# Antibody variants against a DUF4258 domain-containing protein

The N-terminal methionine of the target, a DUF4258 domain-containing protein from the Parcubacteria group, lay against two heavy-chain loops of the starting antibody Fv. The site also took in a helix and several strands. All structures and binding effects here were model predictions, and experiments might show otherwise.

Target sequence: MKYVVTPHARKRMKERNIAEKDVIEALMLPTKVLSNEKQRMLFKKIYKKEGKERLLLIAGEQKGNIFEIITVIETSKIKKYL

Starting design: VH: QVQLQESGPGLVKPSETLSLTCTVSGFSVSDYPVHWVRQAPGKGLEWLGVILPTESTHYNTPFTSRLTISVDTSKNQFSLKLSSVTAADTAVYYCARSQLSAFDHWGQGTLVTVSS VL: EIVLTQSPDFQSVTPKEKVTITCRASQSVSDQVHWYQQKPDQSPKLLIKHTSQSVSGIPSRFSGSGSGTDFTLTINSLEAEDAATYYCQQSFDSLWTFGQGTKLEIK

In silico complex, binder last:
């Protein structure tokens, strides 16, 4: 899959110590995926980080054959945001 | 040109391991998930599982104990091994690439018959 | 497991007519439904992705619609070459599933 990470999303990944490997997992086999407008998507992935289950949220937009990742959020509140 | 090609023995004995190879070209094995899907004669499509560019694997529930999907990046090849086969595993086996969760390219399929 | 149920299982249709095929999910799948065409002795071919998005090289007579649990593939003016089996597929969760298929024949 072709994707690009915006500078904002890249900065968030670094600040939160989110590995690109985990972003790839969420995009390519999400736990759940939603869309709310044409070609805007929210990928949700339960994953383990430092021995704990966490929820990774990846928001972005499909632009032709490229998916643009706009924001990356990690939370421990799995039941609330899944 | 994106291409996927399945290969392997067409006949496998019951209780043995079914082993298939998917050779790909026109895309990097490190950029796209590759899936295995099968179709018993006259039946519908059944998703078996996937290997991601991270090399992590995810299998459909009935296959978690018998299925292994792997990749050899130096050969542009994906492999499927299904152990302890029975006649119920007789099917055409496809490898397919996904893009944003849709199967945009498929191999031609290879028939595997499980018979004594 | 999310079960997709297609209707009808089989339909005999006249060229130039409008054809609809439905796919119903056992739970909401948002817009994560994709449609494939499989002609005899061929691999499946992607027709529509994400409910209604067009795919390059697919004739415009194919369209998709729906949301949540109810999805429809429409062929607006059937051609003889459209005789095939059609499958829906969901990618909403991590266990992907297909519908049982809908076979279209030409009268």
């Amino acid at each position: 899959m072709k994707y690009v990470v915006t500078p904002h999303a890249r900065k968030r990944m670094k600040e939160r110590n989110i590995a690109e490997k985990d972003v790839i997992e969420a995009l390519m086999l999400p736990t759940k995926v939603l869309s709310n407008e044409k070609q805007r998507m929210l990928f949700k992935k339960i994953y383990k980080k430092e021995g704990k289950e966490r929820l990774l949220l990846i928001a972005g937009e499909q632009k032709g054959n490229i998916f643009e990742i706009i924001t990356v959020i990690e939370t421990s509140k799995i039941k609330k945001y899944l | 040109q994106v291409q996927l090609q399945e290969s392997g023995p067409g006949l496998v004995k019951p209780s043995e391991t079914l082993s298939l190879t998917c050779t790909v070209s026109g895309f990097s094995v490190s950029d796209y998930p590759v899936h295995w899907v099968r179709q018993a004669p006259g039946k519908g499509l059944e998703w078996l599982g996937v290997i991601l560019p991270t090399e992590s694997t995810h299998y459909n529930t009935p296959f978690t104990s018998r299925l292994t999907i792997s990749v050899d990046t130096s050969k542009n090849q994906f492999s499927l091994k299904l152990s302890s086969v029975t006649a119920a595993d007789t099917a055409v086996y496809y490898c397919a690439r996904s893009q944003l969760s849709a199967f945009d390219h498929w191999g031609q399929g290879t028939l595997v018959t499980v018979s004594s | 497991e999310i079960v997709l149920t297609q209707s009808p299982d089989f339909q005999s249709v006249t060229p130039k007519e409008k054809v609809t095929i439905t796919c119903r999910a056992s739970q909401s799948v948002s817009d994560q439904v994709h449609w494939y065409q499989q002609k005899p002795d061929q691999s499946p071919k992607l027709l529509i992705k994400h409910t209604s998005q067009s795919v390059s090289g697919i004739p415009s007579r194919f369209s998709g619609s729906g949301s949540g649990t109810d999805f429809t593939l429409t062929i607006n003016s059937l051609e003889a070459e459209d005789a095939a089996t059609y499958y829906c597929q969901q990618s909403f969760d991590s266990l992907w599933t297909f519908g049982q298929g809908t076979k279209l024949e030409i009268k």

H: and L: mark the antibody's heavy and light chains, and target residues carry no prefix. Numbering is sequential along each chain.

## Heavy-chain loops and the target strands

Variant 1 changed H:tyrosine 32 to tryptophan, H:proline 33 to leucine, H:leucine 52 to tyrosine and H:leucine 100 to histidine. H:Tyr32 had touched Met1, H:Pro33 Met28, and H:Leu52 Glu25, Met28 and Leu29, while H:Leu100 had met Met1, Gln62 and Phe67. Against the running best, the starting design, it lost heavily on predicted affinity. No reliable pose emerged; larger side chains may have crowded the helix.

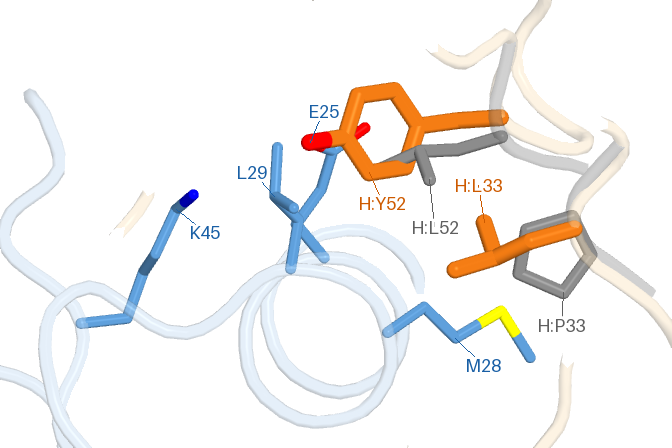
H:leucine 52 to tyrosine and H:proline 33 to leucine, overlaid on the earlier pose near Glu25, Met28 and Leu29, with old side chains gray, new ones orange and target residues blue. These views use one predicted model apiece and draw its polar contacts as dashes; only those that persist from model to model count as bonds in the text.

Variant 2 changed H:leucine 100 to aspartate beside Met1 and Phe67, and L:phenylalanine 92 to tyrosine against Lys32, Val33 and Leu34. Its predicted engagement with the target faded sharply. The complex could not be placed confidently, possibly because a charge suited the hydrophobic patch poorly.

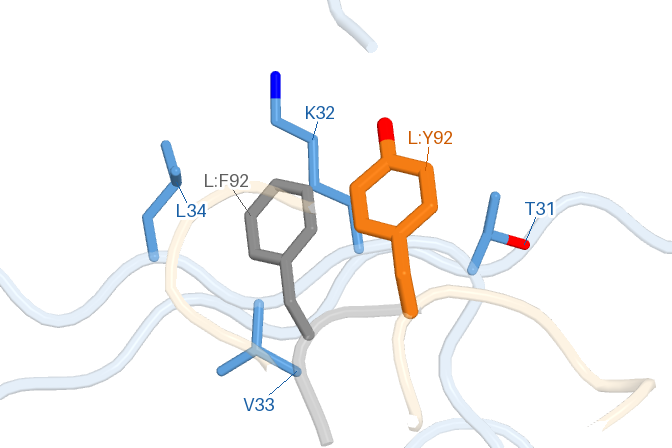
L:phenylalanine 92 to tyrosine beside Thr31 through Leu34.

Variant 3 changed H:tyrosine 32 to leucine, H:proline 33 to threonine, L:serine 30 to arginine and L:aspartate 93 to serine. The heavy pair had touched Met1 and Met28, L:Ser30 had met Leu34 and hydrogen-bonded to the Ser35 backbone, and L:Asp93 had grazed Pro30 and Thr31. It was expected to bind less avidly than the running best. The pose shifted, H:Leu32 left Met1, and L:Arg30 reached Leu82 but lay near Lys32, which probably repelled it.

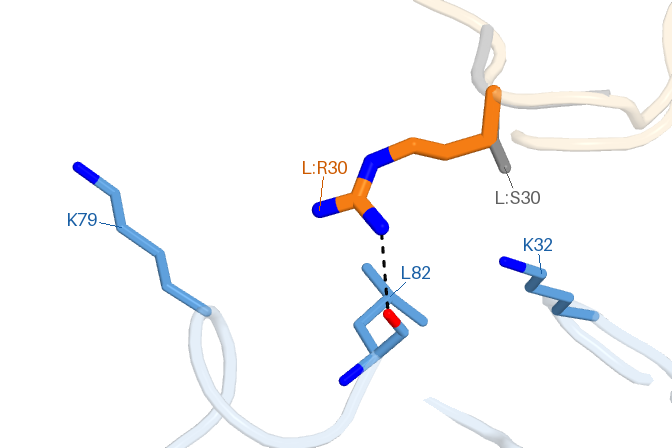
L:serine 30 to arginine near Lys32 and Leu82, overlaid in the new pose.

Variant 4 changed H:proline 33 to phenylalanine at Met28, H:glutamine 99 to tyrosine, H:leucine 100 to aspartate at Phe67, and L:glutamine 53 to lysine. H:Gln99 had hydrogen-bonded to the Asn65 backbone, and L:Gln53 had brushed Gln39 and Gln62. In the model, it engaged the target far less strongly than the running best did. No dependable pose was available to explain this, although it shared H:Asp100 with variant 2.

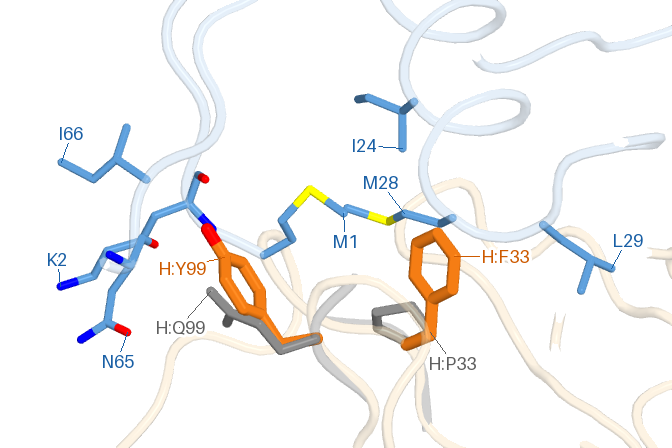
H:proline 33 to phenylalanine and H:glutamine 99 to tyrosine near Met28 and Asn65, overlaid on the earlier pose.

Variant 5 changed H:aspartate 31 to asparagine, L:serine 30 to arginine, L:phenylalanine 92 to serine and L:aspartate 93 to tyrosine. H:Asp31 had paired with the Met1 backbone, and the light-chain residues had lined Pro30 through Ser35. Owing to these changes, the modelled complex weakened. H:Asn31 kept the backbone bond, but in a shifted pose L:Arg30 met Leu82, L:Tyr93 met Ile46 and L:Ser92 only grazed Thr31. Losing the aromatic contact with the strand plausibly contributed.

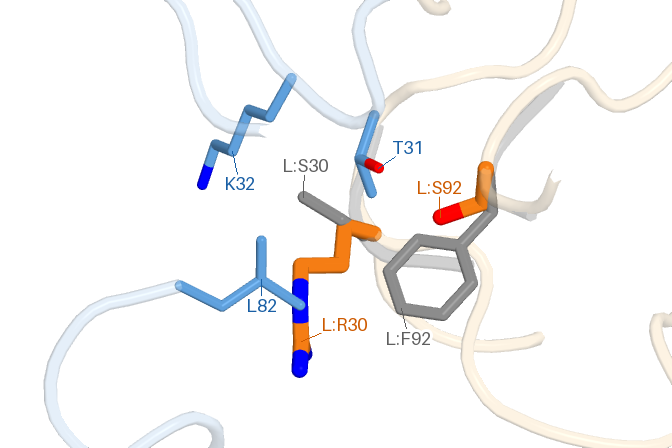
L:serine 30 to arginine and L:phenylalanine 92 to serine near Thr31, Lys32 and Leu82, overlaid in the new pose.

Variant 6 changed H:tyrosine 32 to valine, H:proline 33 to tryptophan, H:histidine 58 to methionine and L:serine 30 to asparagine. These had touched Met1, Met28, Leu29 and Leu34, respectively. Against the running best, it lost by a wide margin on computed affinity. Its pose was uncertain; tryptophan may have been too large beside Met28.

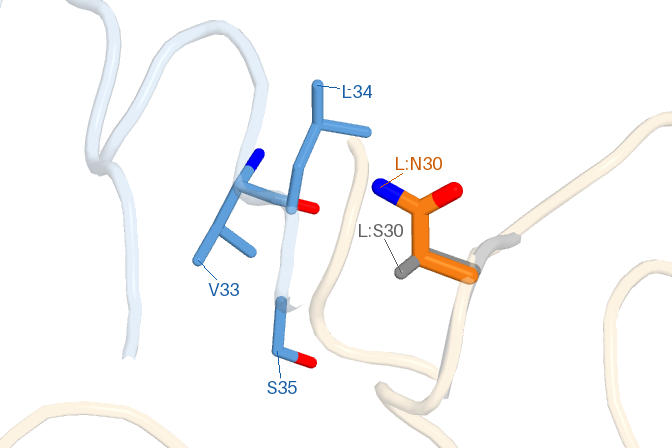
L:serine 30 to asparagine near Leu34 and Ser35, overlaid on the earlier pose.

Variant 7 changed H:leucine 100 to tryptophan and L:histidine 50 to threonine. The leucine had rested on Met1, Gln62 and Phe67, and the histidine had skimmed Met41 and Gln62. Predicted engagement faded. H:Trp100 met Met1, Met41 and Phe43, L:Thr50 made no lasting contact, and H:Thr54 lost Glu25. The bulky ring may have disturbed the fit at the helix.

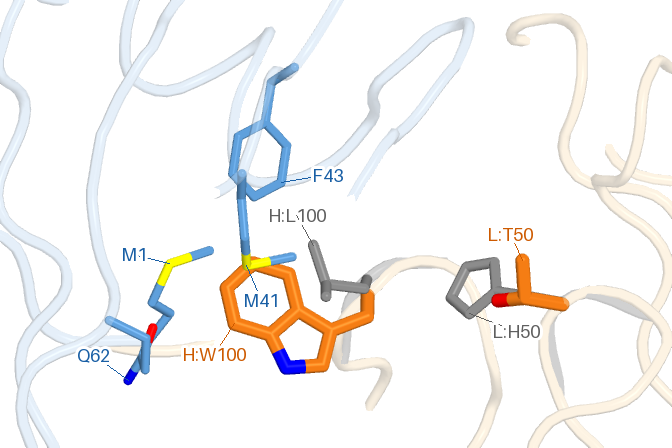
H:leucine 100 to tryptophan and L:histidine 50 to threonine near Met1, Met41 and Phe43, overlaid in the new pose.

Variant 8 changed H:tyrosine 32 to proline, H:proline 33 to phenylalanine, L:serine 30 to isoleucine and L:serine 94 to phenylalanine. The first three had touched Met1, Met28 and Leu34, and L:Ser94 had brushed Leu29 through Thr31. It was expected to bind far less avidly than the running best. No trustworthy pose resulted; moving the proline may have distorted CDR-H1.

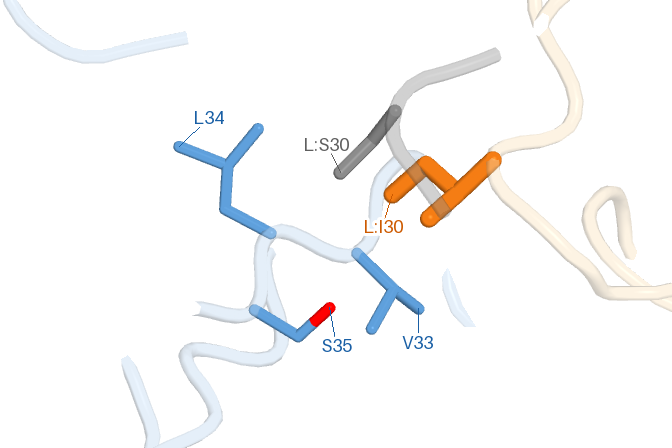
L:serine 30 to isoleucine beside Val33, Leu34 and Ser35.

## Light-chain loops and CDR-H2

Variant 9 changed L:serine 30 to glycine at Leu34 and Ser35, and L:serine 94 to threonine near Leu29 through Thr31. In the model, it engaged the target far more strongly than the running best did, and both changes were carried forward. The pose shifted: L:Gly30 made no stable contact, L:Thr94 hydrogen-bonded to Lys45, H:Leu100 gained Met41 and Phe43, and H:His58 replaced H:Thr54 in bonding to Glu25. Fuller burial of the leucine may have helped.

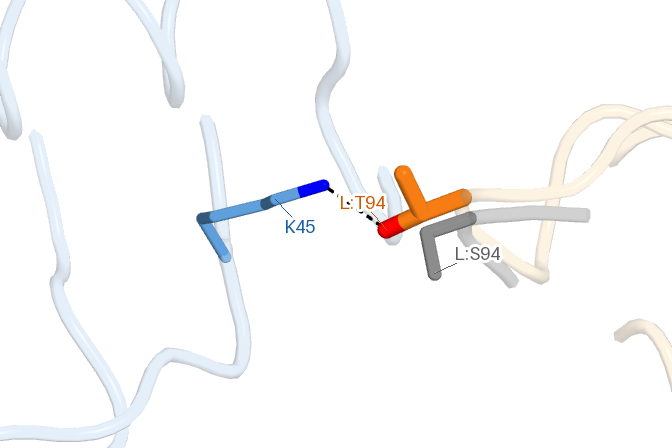
L:serine 94 to threonine beside Lys45, overlaid in the new pose.

Variant 10 changed H:leucine 52 to isoleucine and L:threonine 94 to serine. The leucine had touched Glu25 and Leu29, and the threonine Lys45. With these changes, the complex was predicted to hold about as before, and variant 9 remained the running best. H:Ile52 added Met28 while L:Ser94 lost the Lys45 bond, so the effects may have cancelled or both been small.

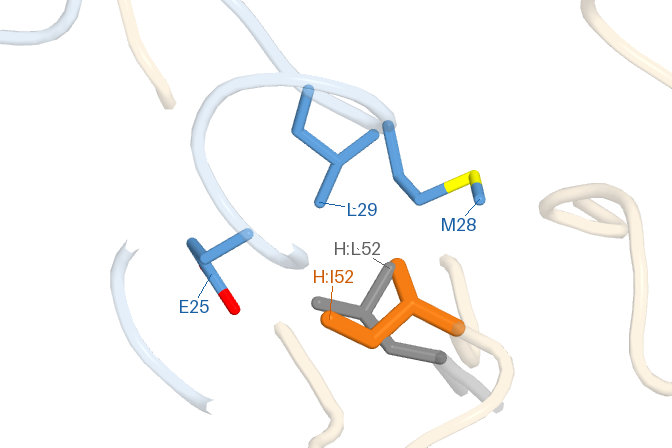
H:leucine 52 to isoleucine beside Glu25, Met28 and Leu29.

Variant 11 again changed H:leucine 52 to isoleucine and L:threonine 94 to serine, adding L:glycine 30 to serine and L:aspartate 31 to tyrosine at two positions then lacking stable contacts. Against the running best, it won on predicted affinity, and all four changes were kept. In a shifted pose, L:Tyr31 lay across Ser35, Asn36 and Glu37, L:Ser30 regained Leu34 and Ser35, and L:Ser94 paired with the Thr31 backbone. H:Thr54 and H:Ser56 bonded to Glu25. Comparison with variant 10 pointed to the two CDR-L1 changes together, probably through broader coverage of the strand.

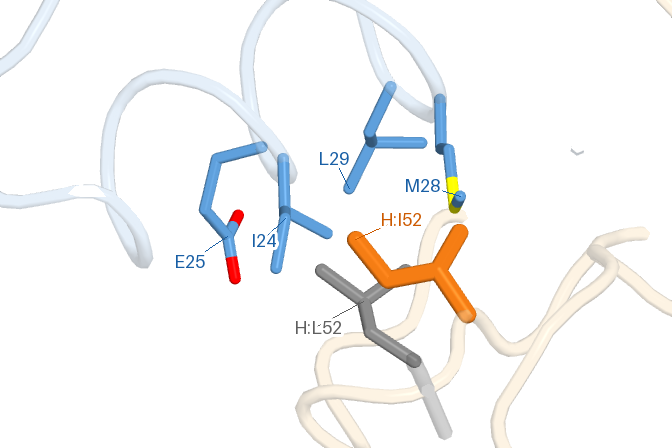
H:leucine 52 to isoleucine among Ile24, Glu25, Met28 and Leu29.

## The N-terminus, helix and strand edge

Variant 12 changed H:proline 33 to leucine at Met28, and H:glutamine 99 to leucine at Met1 and Asn65. Its predicted engagement faded relative to variant 11. Both leucines kept the methionine contacts, but the Asn65 hydrogen bond vanished and H:Thr54 left Lys21 and Ile24, losses that likely mattered.

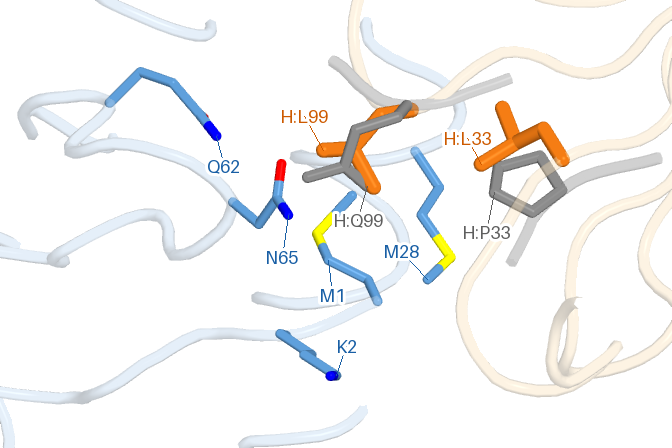
H:glutamine 99 to leucine and H:proline 33 to leucine near Met1, Met28 and Asn65.

Variant 13 changed H:aspartate 31 to tyrosine, H:proline 33 to glycine, H:serine 56 to glutamine and L:serine 30 to glutamate. Their respective partners had included Met1, Met28, Glu25 and Ser35. It was expected to bind much less avidly than the running best. H:Tyr31 gained Lys2, but H:Gly33 scarcely reached Met28 and both serine hydrogen bonds disappeared. Glycine may also have loosened the loop.

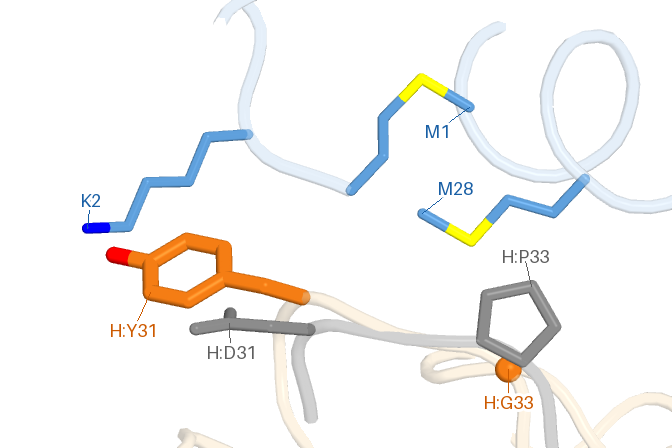
H:aspartate 31 to tyrosine and H:proline 33 to glycine near Met1, Lys2 and Met28.

Variant 14 changed H:isoleucine 52 to leucine on the helix, and L:serine 30, L:tyrosine 31 and L:serine 94 each to aspartate. Those three had held Leu34 through Glu37 and Thr31. As modelled, it engaged the target less strongly than the running best did. The pose shifted, with H:Leu52 keeping the same partners. L:Asp30 and L:Asp94 formed salt bridges with Lys32 and Lys45, but lost tyrosine packing and repulsion between L:Asp94 and Glu25 probably outweighed them.

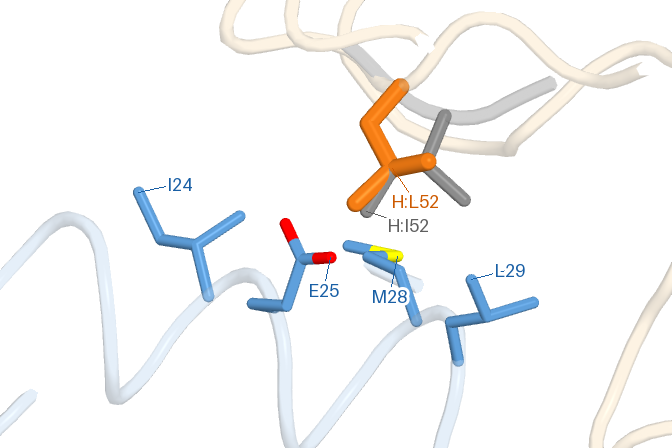
H:isoleucine 52 to leucine beside Glu25, Met28 and Leu29.

Variant 15 changed H:glutamine 99 to methionine and L:glutamine 32 to phenylalanine. The glutamines had hydrogen-bonded to Asn65 and Ser35, respectively. Owing to this pair, the predicted complex weakened greatly. H:Met99 touched Met1 and Asn65, and L:Phe32 covered Val33 through Ser35 and Met41. The added nonpolar contact apparently could not replace the hydrogen bonds.

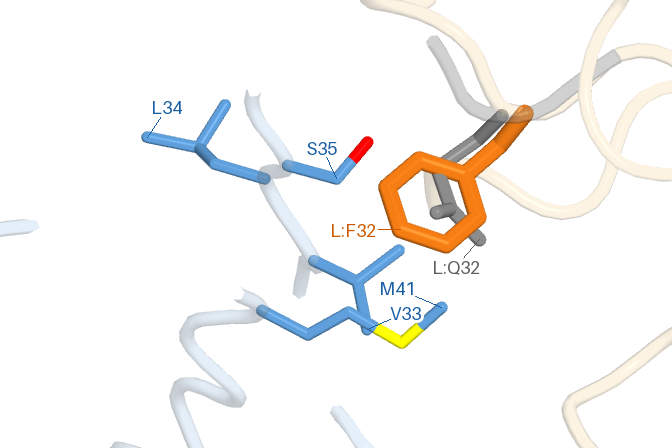
L:glutamine 32 to phenylalanine beside Val33, Ser35 and Met41.

Variant 16 changed H:tyrosine 32 to phenylalanine at Met1, H:threonine 54 to tyrosine, L:serine 30 to glutamine at Leu34 and Ser35, and L:aspartate 93 to glutamine near Thr31. H:Thr54 had nestled against Lys21 and Ile24 and bonded to Glu25. Against the running best, it lost heavily on predicted affinity. H:Phe32 and L:Gln30 kept their partners and L:Gln93 reached Lys32, but H:Tyr54 retained only Lys21, suggesting a poor fit against the helix.

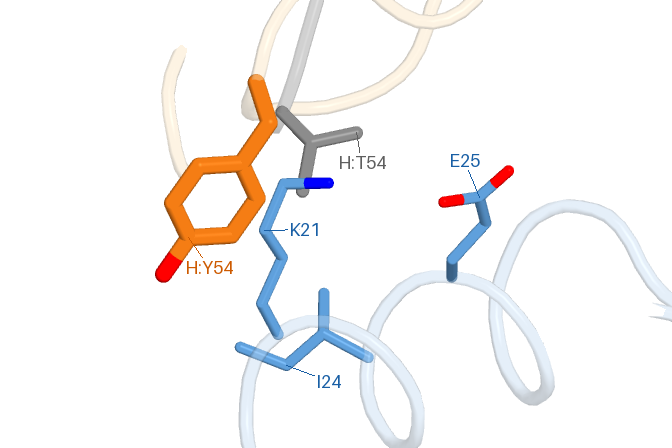
H:threonine 54 to tyrosine beside Lys21, Ile24 and Glu25.

## The whole interface

Variant 11 was the best overall, with a confidently modelled interface and far better predicted binding than the start. Its net changes were H:leucine 52 to isoleucine and L:aspartate 31 to tyrosine.

Final design: VH: QVQLQESGPGLVKPSETLSLTCTVSGFSVSDYPVHWVRQAPGKGLEWLGVIIPTESTHYNTPFTSRLTISVDTSKNQFSLKLSSVTAADTAVYYCARSQLSAFDHWGQGTLVTVSS VL: EIVLTQSPDFQSVTPKEKVTITCRASQSVSYQVHWYQQKPDQSPKLLIKHTSQSVSGIPSRFSGSGSGTDFTLTINSLEAEDAATYYCQQSFDSLWTFGQGTKLEIK

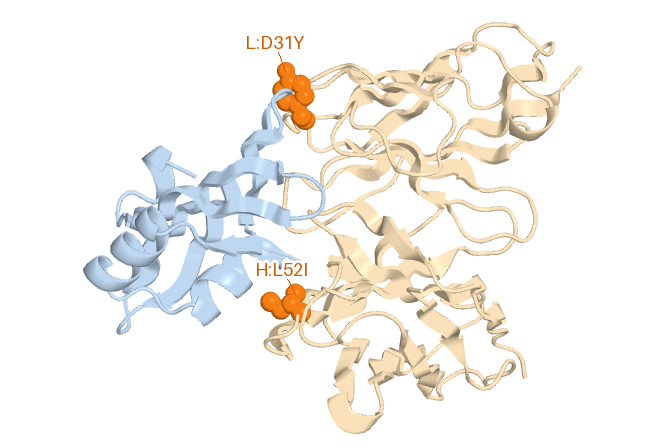
The final complex, with the target pale blue, the binder pale orange and side chains differing from the start as orange spheres.

Because changes came in groups, preferences at single positions remained inferences. At the helix, the predictions favored compact residues: H:Pro33 on Met28, isoleucine or leucine at H:52, and H:Thr54 and H:Ser56 near Glu25. Around Met1 and Phe67 they favored aliphatic H:Leu100, with H:Gln99 bonding to Asn65. Along the strand they favored aromatic L:Tyr31 and L:Phe92, polar L:Gln32, and small, uncharged residues at L:30 and L:94. They disfavored variants that replaced H:Pro33 or H:Leu100, enlarged H:Thr54, put a charge at L:30, or traded the hydrogen-bonding glutamines for hydrophobic side chains.